The binder covers a largely helical surface of a bacterial glutamyl-tRNA amidotransferase, where methionines and glycines form a nonpolar patch bordered by lysines. All structures and binding effects described here are computed rather than measured, and may be mistaken.

Target sequence: MSLNEKLSEDLKASMKAKDETKTAVIRQIKTAVMNAEIKLKKEMTDDDIVSVIFSLSKAHNESIESFTKGNRPELAEKEKQELEIIMGYLPKQLTDDELREIVKETITAVNAQSAKEMGKVMGAVMPKVKGRADGTKIGVIVKEFLK

The starting design, a three-helix minibinder of 72 residues: SRVDELFLEGIKALESLEPEKAMELFAEVAVEMGSDDEELEDLLVMMRGFKPLPPDARERFFRLVEERRAAQ

Predicted complex (target, then binder):
């Protein structure tokens, strides 16, 4: 079953269960996938859809932080509820320690020794961590290892 | 460093679903680092690892690098 098919089945189930929050989140996901498909002019694979869902999770985290700083805890709580549903469509997220270990192993495996090889390292790391870690965090960690 | 900043901005652009901006930023990285064709392919593989790219992304990326090299 493709992720598109799962999203469609979950939408139907959430509507039947009158789960308004989950219904709204799944619609948000499907809209984001459609917009990405139009923008990129390609059919979306499951990995492509995971990438879109991960981007939505980042946007929700930013909203939570903004609403918390702005003393809007009711809005931050709504965003947290939506984020929980979004995270249910992503693979298990990596801890910082797990990510650092993967990066270290990858640098050794590709025998990278300098910042000039950062593209090579990042290209080898991404398949191992796709949808499980923030890309800018990955980049910072790789730079730390590749003086 | 300027190259490190451009690299991280390129990653941010990929995560924001701005592949054209990302390709421009990584083309600038490639020129600043004096990247060869193999290193350009590594950058393209990296970009595809983050987000889907348009079907013509390879052609556009290599052209951006060549254009920036010519402008130096």
């Amino acid at each position: 079953m493709s992720l598109n098919e799962k999203l469609s089945e979950d939408l139907k189930a959430s509507m039947k269960a009158k789960d308004e929050t989950k219904t709204a989140v799944i619609r948000q996901i499907k809209t984001a996938v459609m917009n990405a498909e139009i923008k990129l002019k390609k059919e979306m694979t499951d990995d492509d859809i995971v990438s879109v869902i991960f981007s939505l999770s980042k946007a929700h985290n930013e909203s939570i932080e903004s609403f918390t700083k702005g003393n809007r805890p009711e809005l931050a709580e709504k965003e947290k509820q939506e984020l929980e549903i979004i995270m249910g469509y992503l693979p298990k997220q990596l801890t910082d320690d797990e990510l650092r270990e993967i990066v270290k192993e990858t640098i050794t495996a590709v025998n990278a020794q300098s910042a000039k090889e950062m593209g090579k390292v990042m290209g080898a790391v991404m398949p191992k961590v796709k949808g499980r870690a923030d890309g800018t965090k990955i980049g910072v960690i790789v730079k730390e290892f590749l003086k | 460093s300027r190259v490190d900043e451009l690299f991280l901005e390129g990653i941010k652009a990929l995560e924001s679903l701005e592949p054209e901006k990302a390709m421009e930023l990584f083309a600038e990285v490639a020129v600043e680092m004096g990247s060869d064709d193999e290193e350009l392919e590594d950058l393209l593989v990296m970009m595809r690892g983050f987000k889907p790219l348009p079907p013509d992304a390879r052609e556009r990326f290599f052209r951006l690098v060549e254009e920036r090299r010519a402008a130096q």

Each trial mutates the best binder so far, called the reference, and is judged against it.

Trial 1 makes I11→L/E15→D/D42→N/P55→A. In the first helix, I11 rests on target G135 and T136, while E15 bonds to target S55, K58 and G135. The variant is dropped, as it is predicted to bind worse. D15 keeps the salt bridge but loses both hydrogen bonds, and L11 leaves G135, suggesting a poorer fit around that glycine.

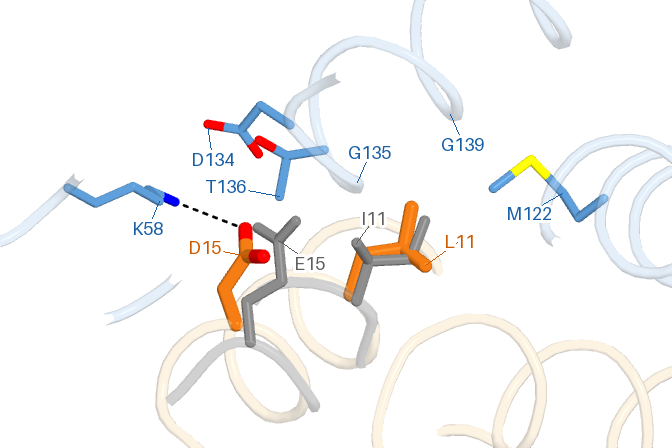
E15→D/I11→L near target K58 and G135, with old side chains gray, new ones orange and target residues blue. Dashes in these pictures mark polar contacts in a single prediction; only those that persist from model to model count as bonds in the text.

Trial 2 makes L8→M/D42→E/G49→Q/K51→G. L8 lies against target G139 and V140, and loop residue K51 hydrogen-bonds to target S51 and S55. The combination hurts predicted binding severely. No reliable complex emerges, so contacts cannot identify the cause.

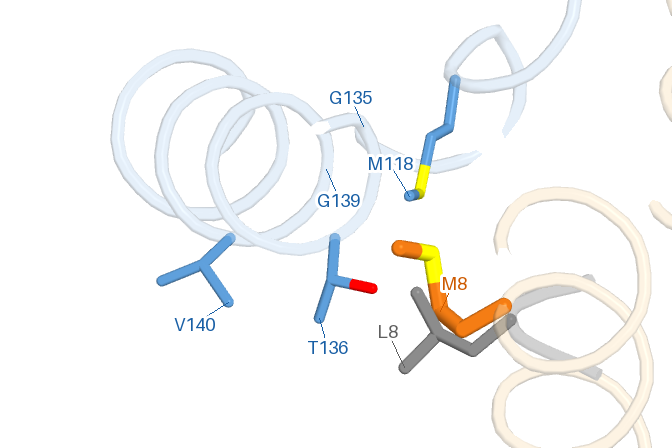
L8→M beside target G139 and V140.

Trial 3 makes L17→N/M46→P/F50→L/P52→D. In the third helix, M46 and F50 share target M122, while loop residue P52 meets target L40, K42 and D48. Binding is expected to deteriorate sharply. The binder shifts, and L50 has no stable partner. Proline may distort the helix, and aspartate may be unwelcome near target D48.

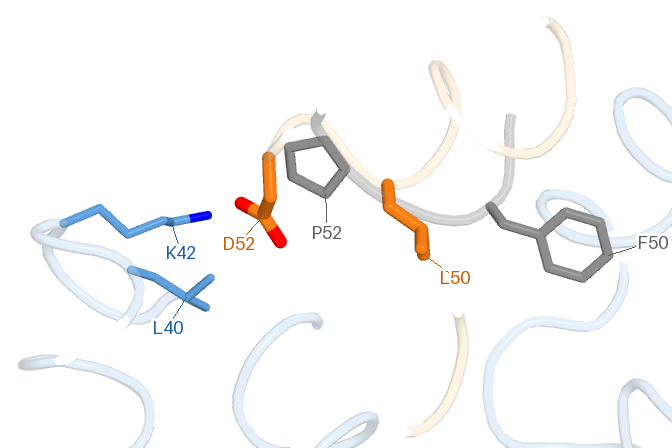
P52→D/F50→L with target L40 and K42, the old binder overlaid on the new pose.

Trial 4 makes F7→E/E15→S/F50→H/P52→Y. The two phenylalanines together cover target M118, M122 and M126. This variant is discarded, with far weaker predicted binding. Its placement is uncertain, but polar side chains plausibly make poor partners for methionines.

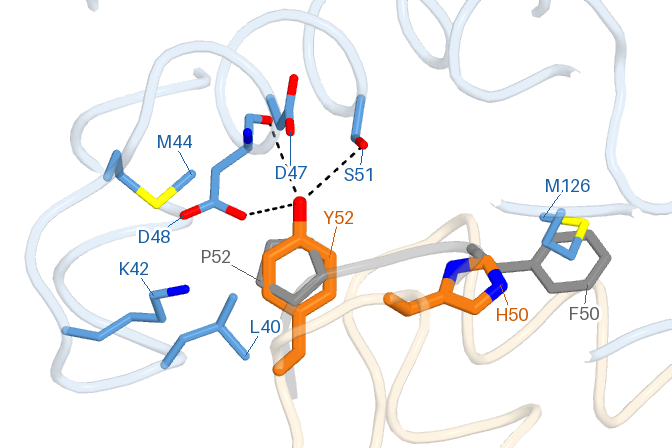
P52→Y/F50→H with target L40, D48 and M126.

Trial 5 makes F7→E/I11→V/M33→Q/F50→Y. F7 and F50 both reach target M122, and I11 reaches target T136. Modelled binding suffers greatly. All three contacts disappear, although E7 pairs with target K143 and Y50 hydrogen-bonds to the backbone of target G135. The new polar bonds apparently cannot repay the lost packing.

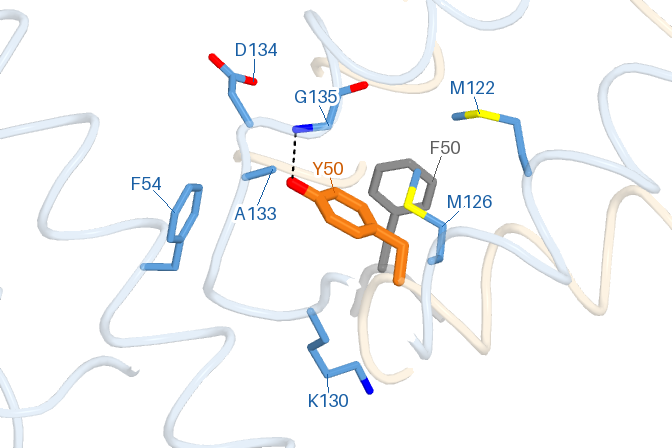
F50→Y among target M122, M126 and G135.

Trial 6 makes I11→H/E15→Q/G49→M. I11 and E15 both contact target G135, while G49 only grazes target M126 and K130. Binding is predicted to fall steeply. With no dependable structure, one can only suspect that histidine fits badly where isoleucine lies close to the target backbone.

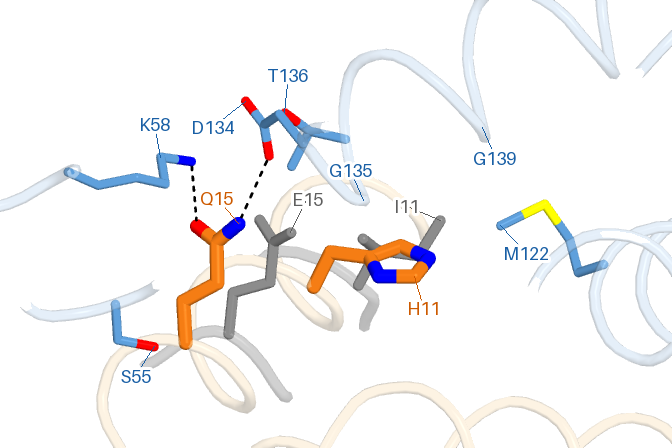
E15→Q/I11→H near target K58, G135 and T136.

Trial 7 makes F7→V/I11→L/M46→F/P55→Q. F7 and M46 meet target M122 from different helices. The variant is rejected, being expected to bind far worse. No trustworthy pose is available to explain this. Positions 7, 11 and 46 all stay hydrophobic, so shape may matter as well as chemistry.

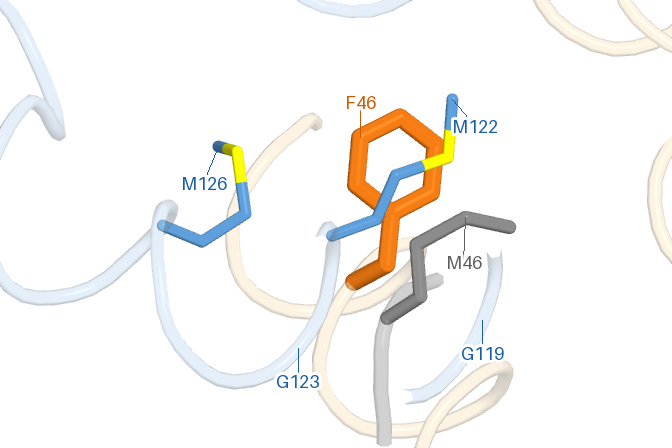
M46→F beside target G119, M122 and G123.

Trial 8 makes F7→M/P52→R/P54→V. F7 touches target M118 and M122, and both loop prolines touch target L40. These mutations badly damage computed binding. M7 retains only M118, and R52 exchanges its packing for hydrogen bonds to target S51 and S55, which binder K51 loses. Removing two prolines may also loosen the loop.

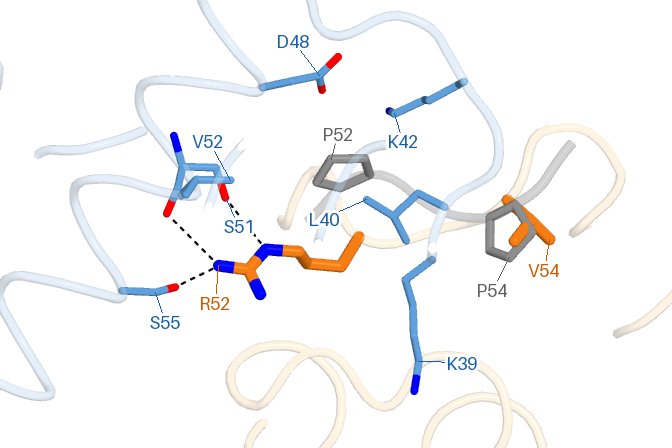
P52→R/P54→V near target L40, S51 and S55.

Trial 9 makes L17→I/S35→L/G49→Q. Loop residue L17 contacts target A36 and K39, whereas S35 merely brushes target K116, and G49 target M126 and K130. Predicted binding improves, and the variant becomes the reference. I17 adds target L40, and L35 leans on K116. Q49 spreads over target G123, M126 and P127 and makes a backbone hydrogen bond to K130. Filling this underused surface seems to outweigh the loss of polar bonds to K116.

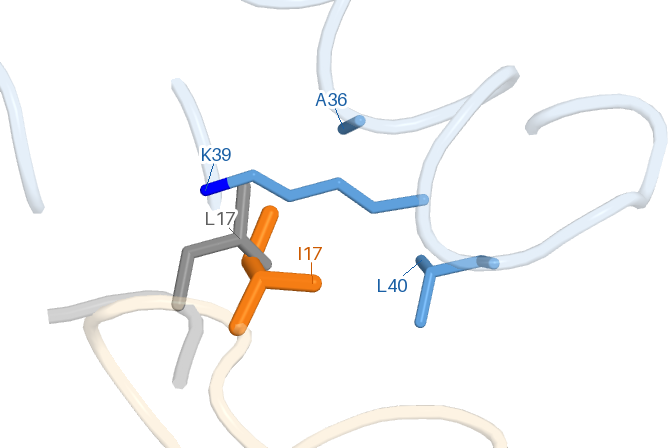
L17→I beside target A36, K39 and L40.

Trial 10 makes V3→A/L8→F/P19→I/K51→S. In this reference, L8 covers target T136, G139 and V140, K51 bonds to target S51, and V3 and P19 lack steady partners. The variant is kept as the new reference, with better predicted binding. F8 covers the same patch, I19 reaches target L40, and binder S51 makes little contact. Added nonpolar packing may explain the gain, though no mutation can be singled out.

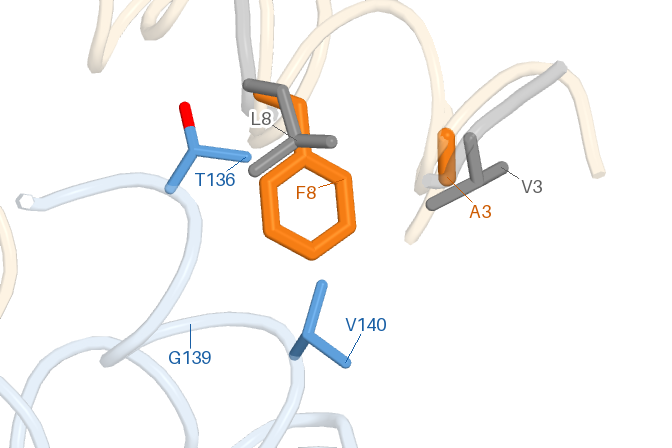
L8→F/V3→A with target T136, G139 and V140.

Trial 11 makes F8→L/E15→Q/I17→L. F8 sits on the patch just described, E15 pairs with target K58, and I17 now touches target V52 and S55. The set neither helps nor hurts modelled binding appreciably, so the reference stands. Both leucines preserve their contacts. Q15 keeps the hydrogen bonds, and losing the salt bridge may be offset by ending the repulsion from target D134.

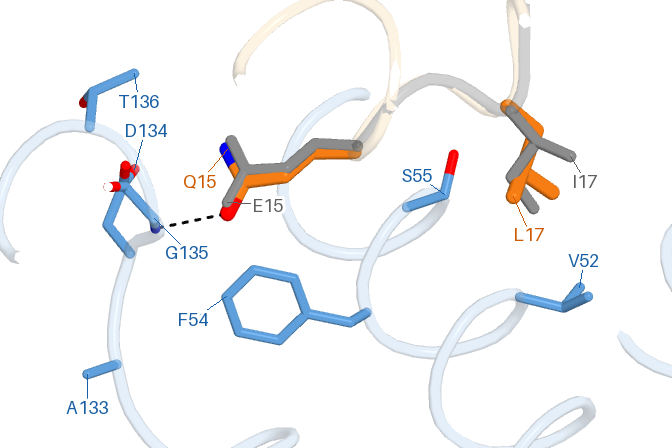
E15→Q/I17→L near target V52, S55, D134 and G135.

Trial 12 makes G34→F/L35→F/F50→R/L53→F. F50 nestles against target M122, M126 and G135, and L35 against target K116, while the other two make scant contact. Binding is expected to worsen greatly. R50 bonds to the backbone of target A133 but gives up M122 and G135. A charge in this nonpolar patch is probably costly.

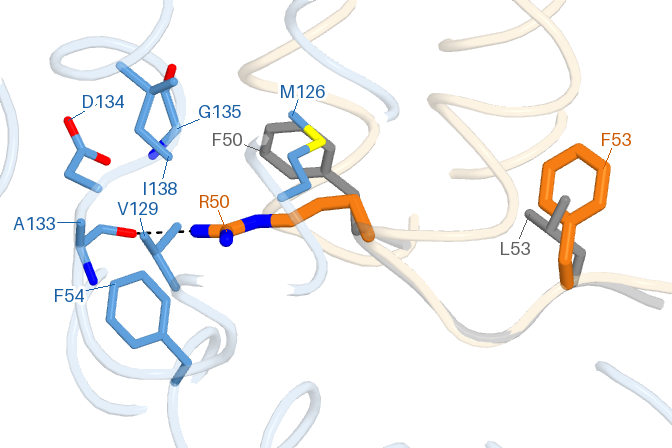
F50→R/L53→F with target M126, A133 and G135.

Trial 13 makes D4→Q/L35→W/E39→Y/R48→Q. D4 forms a salt bridge with target K143, while L35 and E39 flank target K116. The variant is set aside for weaker predicted binding. Q4 loses the charge pairing, W35 hardly reaches K116, and binder M33 leaves target A115 and K116. The large rings may crowd this edge.

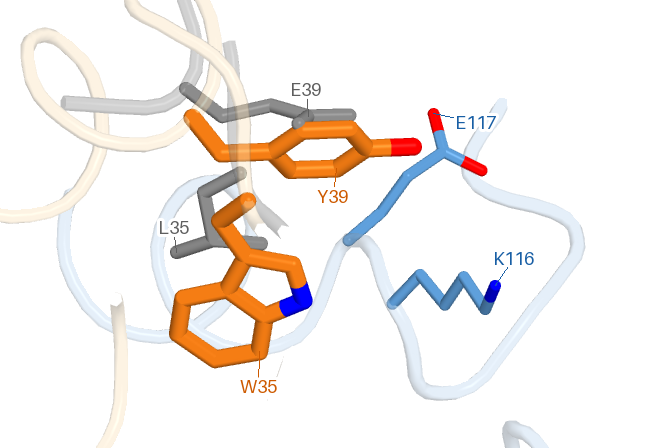
E39→Y/L35→W beside target K116 and E117.

Trial 14 makes K12→R/I19→P/Q49→K/F50→M. Q49 spans target G123, M126 and P127, next to F50 on target M122, M126 and G135. The combination helps predicted binding and becomes the reference. K49 keeps the packing and adds a hydrogen bond to the G123 backbone, while M50 still meets both methionines. Contacts at binder positions 12 and 19 are unchanged, so the new bond is a plausible, unproven source of the gain.

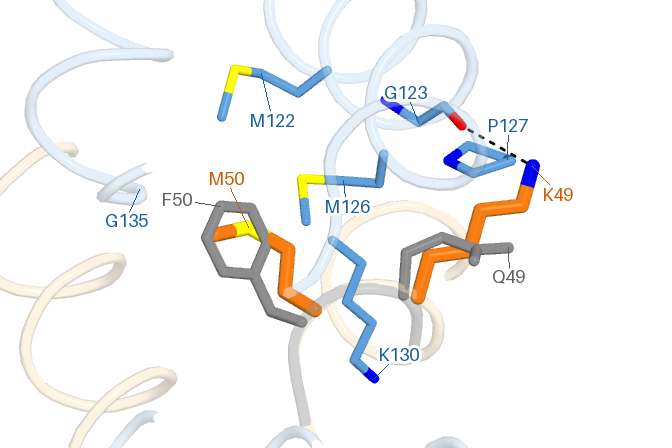
Q49→K/F50→M among target M122, G123, M126 and P127.

Trial 15 makes D4→Q/M46→Y/S51→N/P54→Y. D4 pairs with target K143, and M46 lies on target G119 and M122. Computed binding declines. The salt bridge is lost, Y46 moves toward target G123 and M126, and binder M50 loses its hold on target M122 and S51. Tyrosine may be displacing its neighbour.

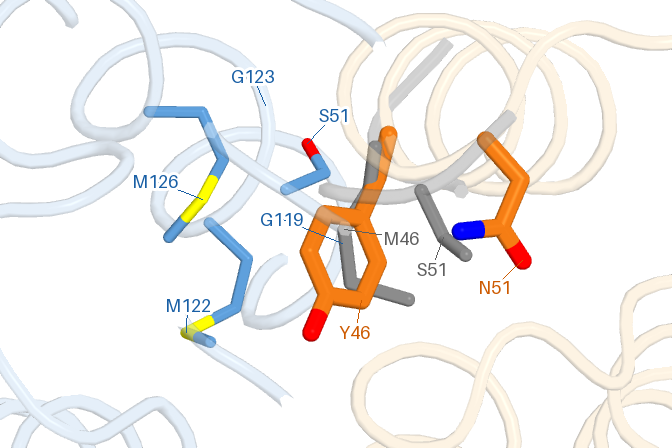
M46→Y/S51→N with target S51, M122 and M126.

Trial 16 makes F7→H/K49→A/M50→I/L53→I. F7 contacts target M118, while K49 and M50 together cover target M122, G123, M126 and P127. The variant is dropped, with binding predicted to be worse. H7 still touches M118, but A49 and I50 pack only against M126. Their shorter reach probably leaves too much of this target helix uncovered.

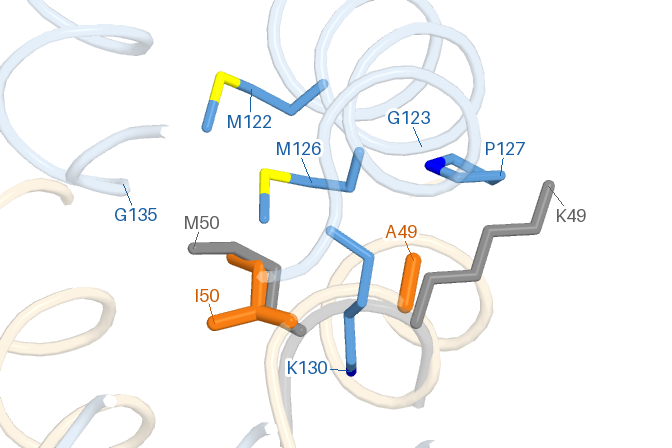
K49→A/M50→I near target M122, G123, M126 and P127.

Trial 17 makes R12→E/L43→P/P52→E/L53→E. P52 fits against target L40, M44 and D48, and the others only skim the target. These mutations greatly hurt modelled binding. E52 forms a salt bridge with target K42, but the binder shifts and its K49 loses the bond to target G123. A proline within the third helix and the lost loop packing are both likely causes.

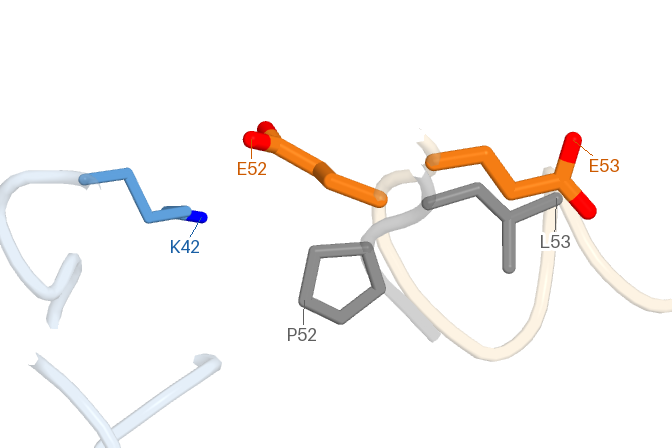
P52→E/L53→E near target K42, the old binder overlaid on the new pose.

The best design is the reference from trial 14, which is predicted to bind far better than the start. It accumulates trials 9, 10 and 14, and because position 19 returns to proline, its net mutations are V3→A/L8→F/K12→R/L17→I/S35→L/G49→K/F50→M/K51→S.

Final sequence: SRADELFFEGIRALESIEPEKAMELFAEVAVEMGLDDEELEDLLVMMRKMSPLPPDARERFFRLVEERRAAQ

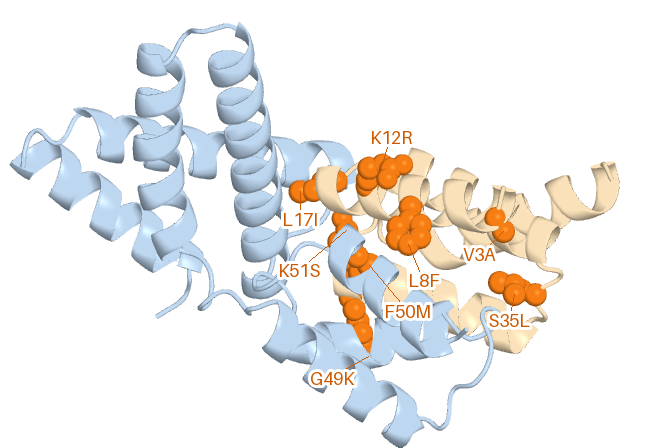
The final complex, with the target pale blue, the binder pale orange and side chains that differ from the start as orange spheres.

The predictions favor a binder that covers the target's methionines and glycines with closely fitting nonpolar side chains: F7, I11, M46, and methionine or phenylalanine at 50. They also favor a long, polar-tipped lysine or glutamine at 49, lying across target G123 to P127, and proline at 52 against target L40 and D48. Around this core, binder position 8 accepts leucine or phenylalanine, 17 accepts leucine or isoleucine, and leucine suits 35. Glutamate or glutamine at 15 reaches the backbone of target G135, and aspartate at 4 pairs with target K143.

The predictions disfavor charged or polar replacements at binder positions 7 and 50, aromatic rings at 35 and 46, prolines inside the third helix, and trading core packing for an isolated polar bond. Because every trial changes several residues together, each of these preferences remains an inference.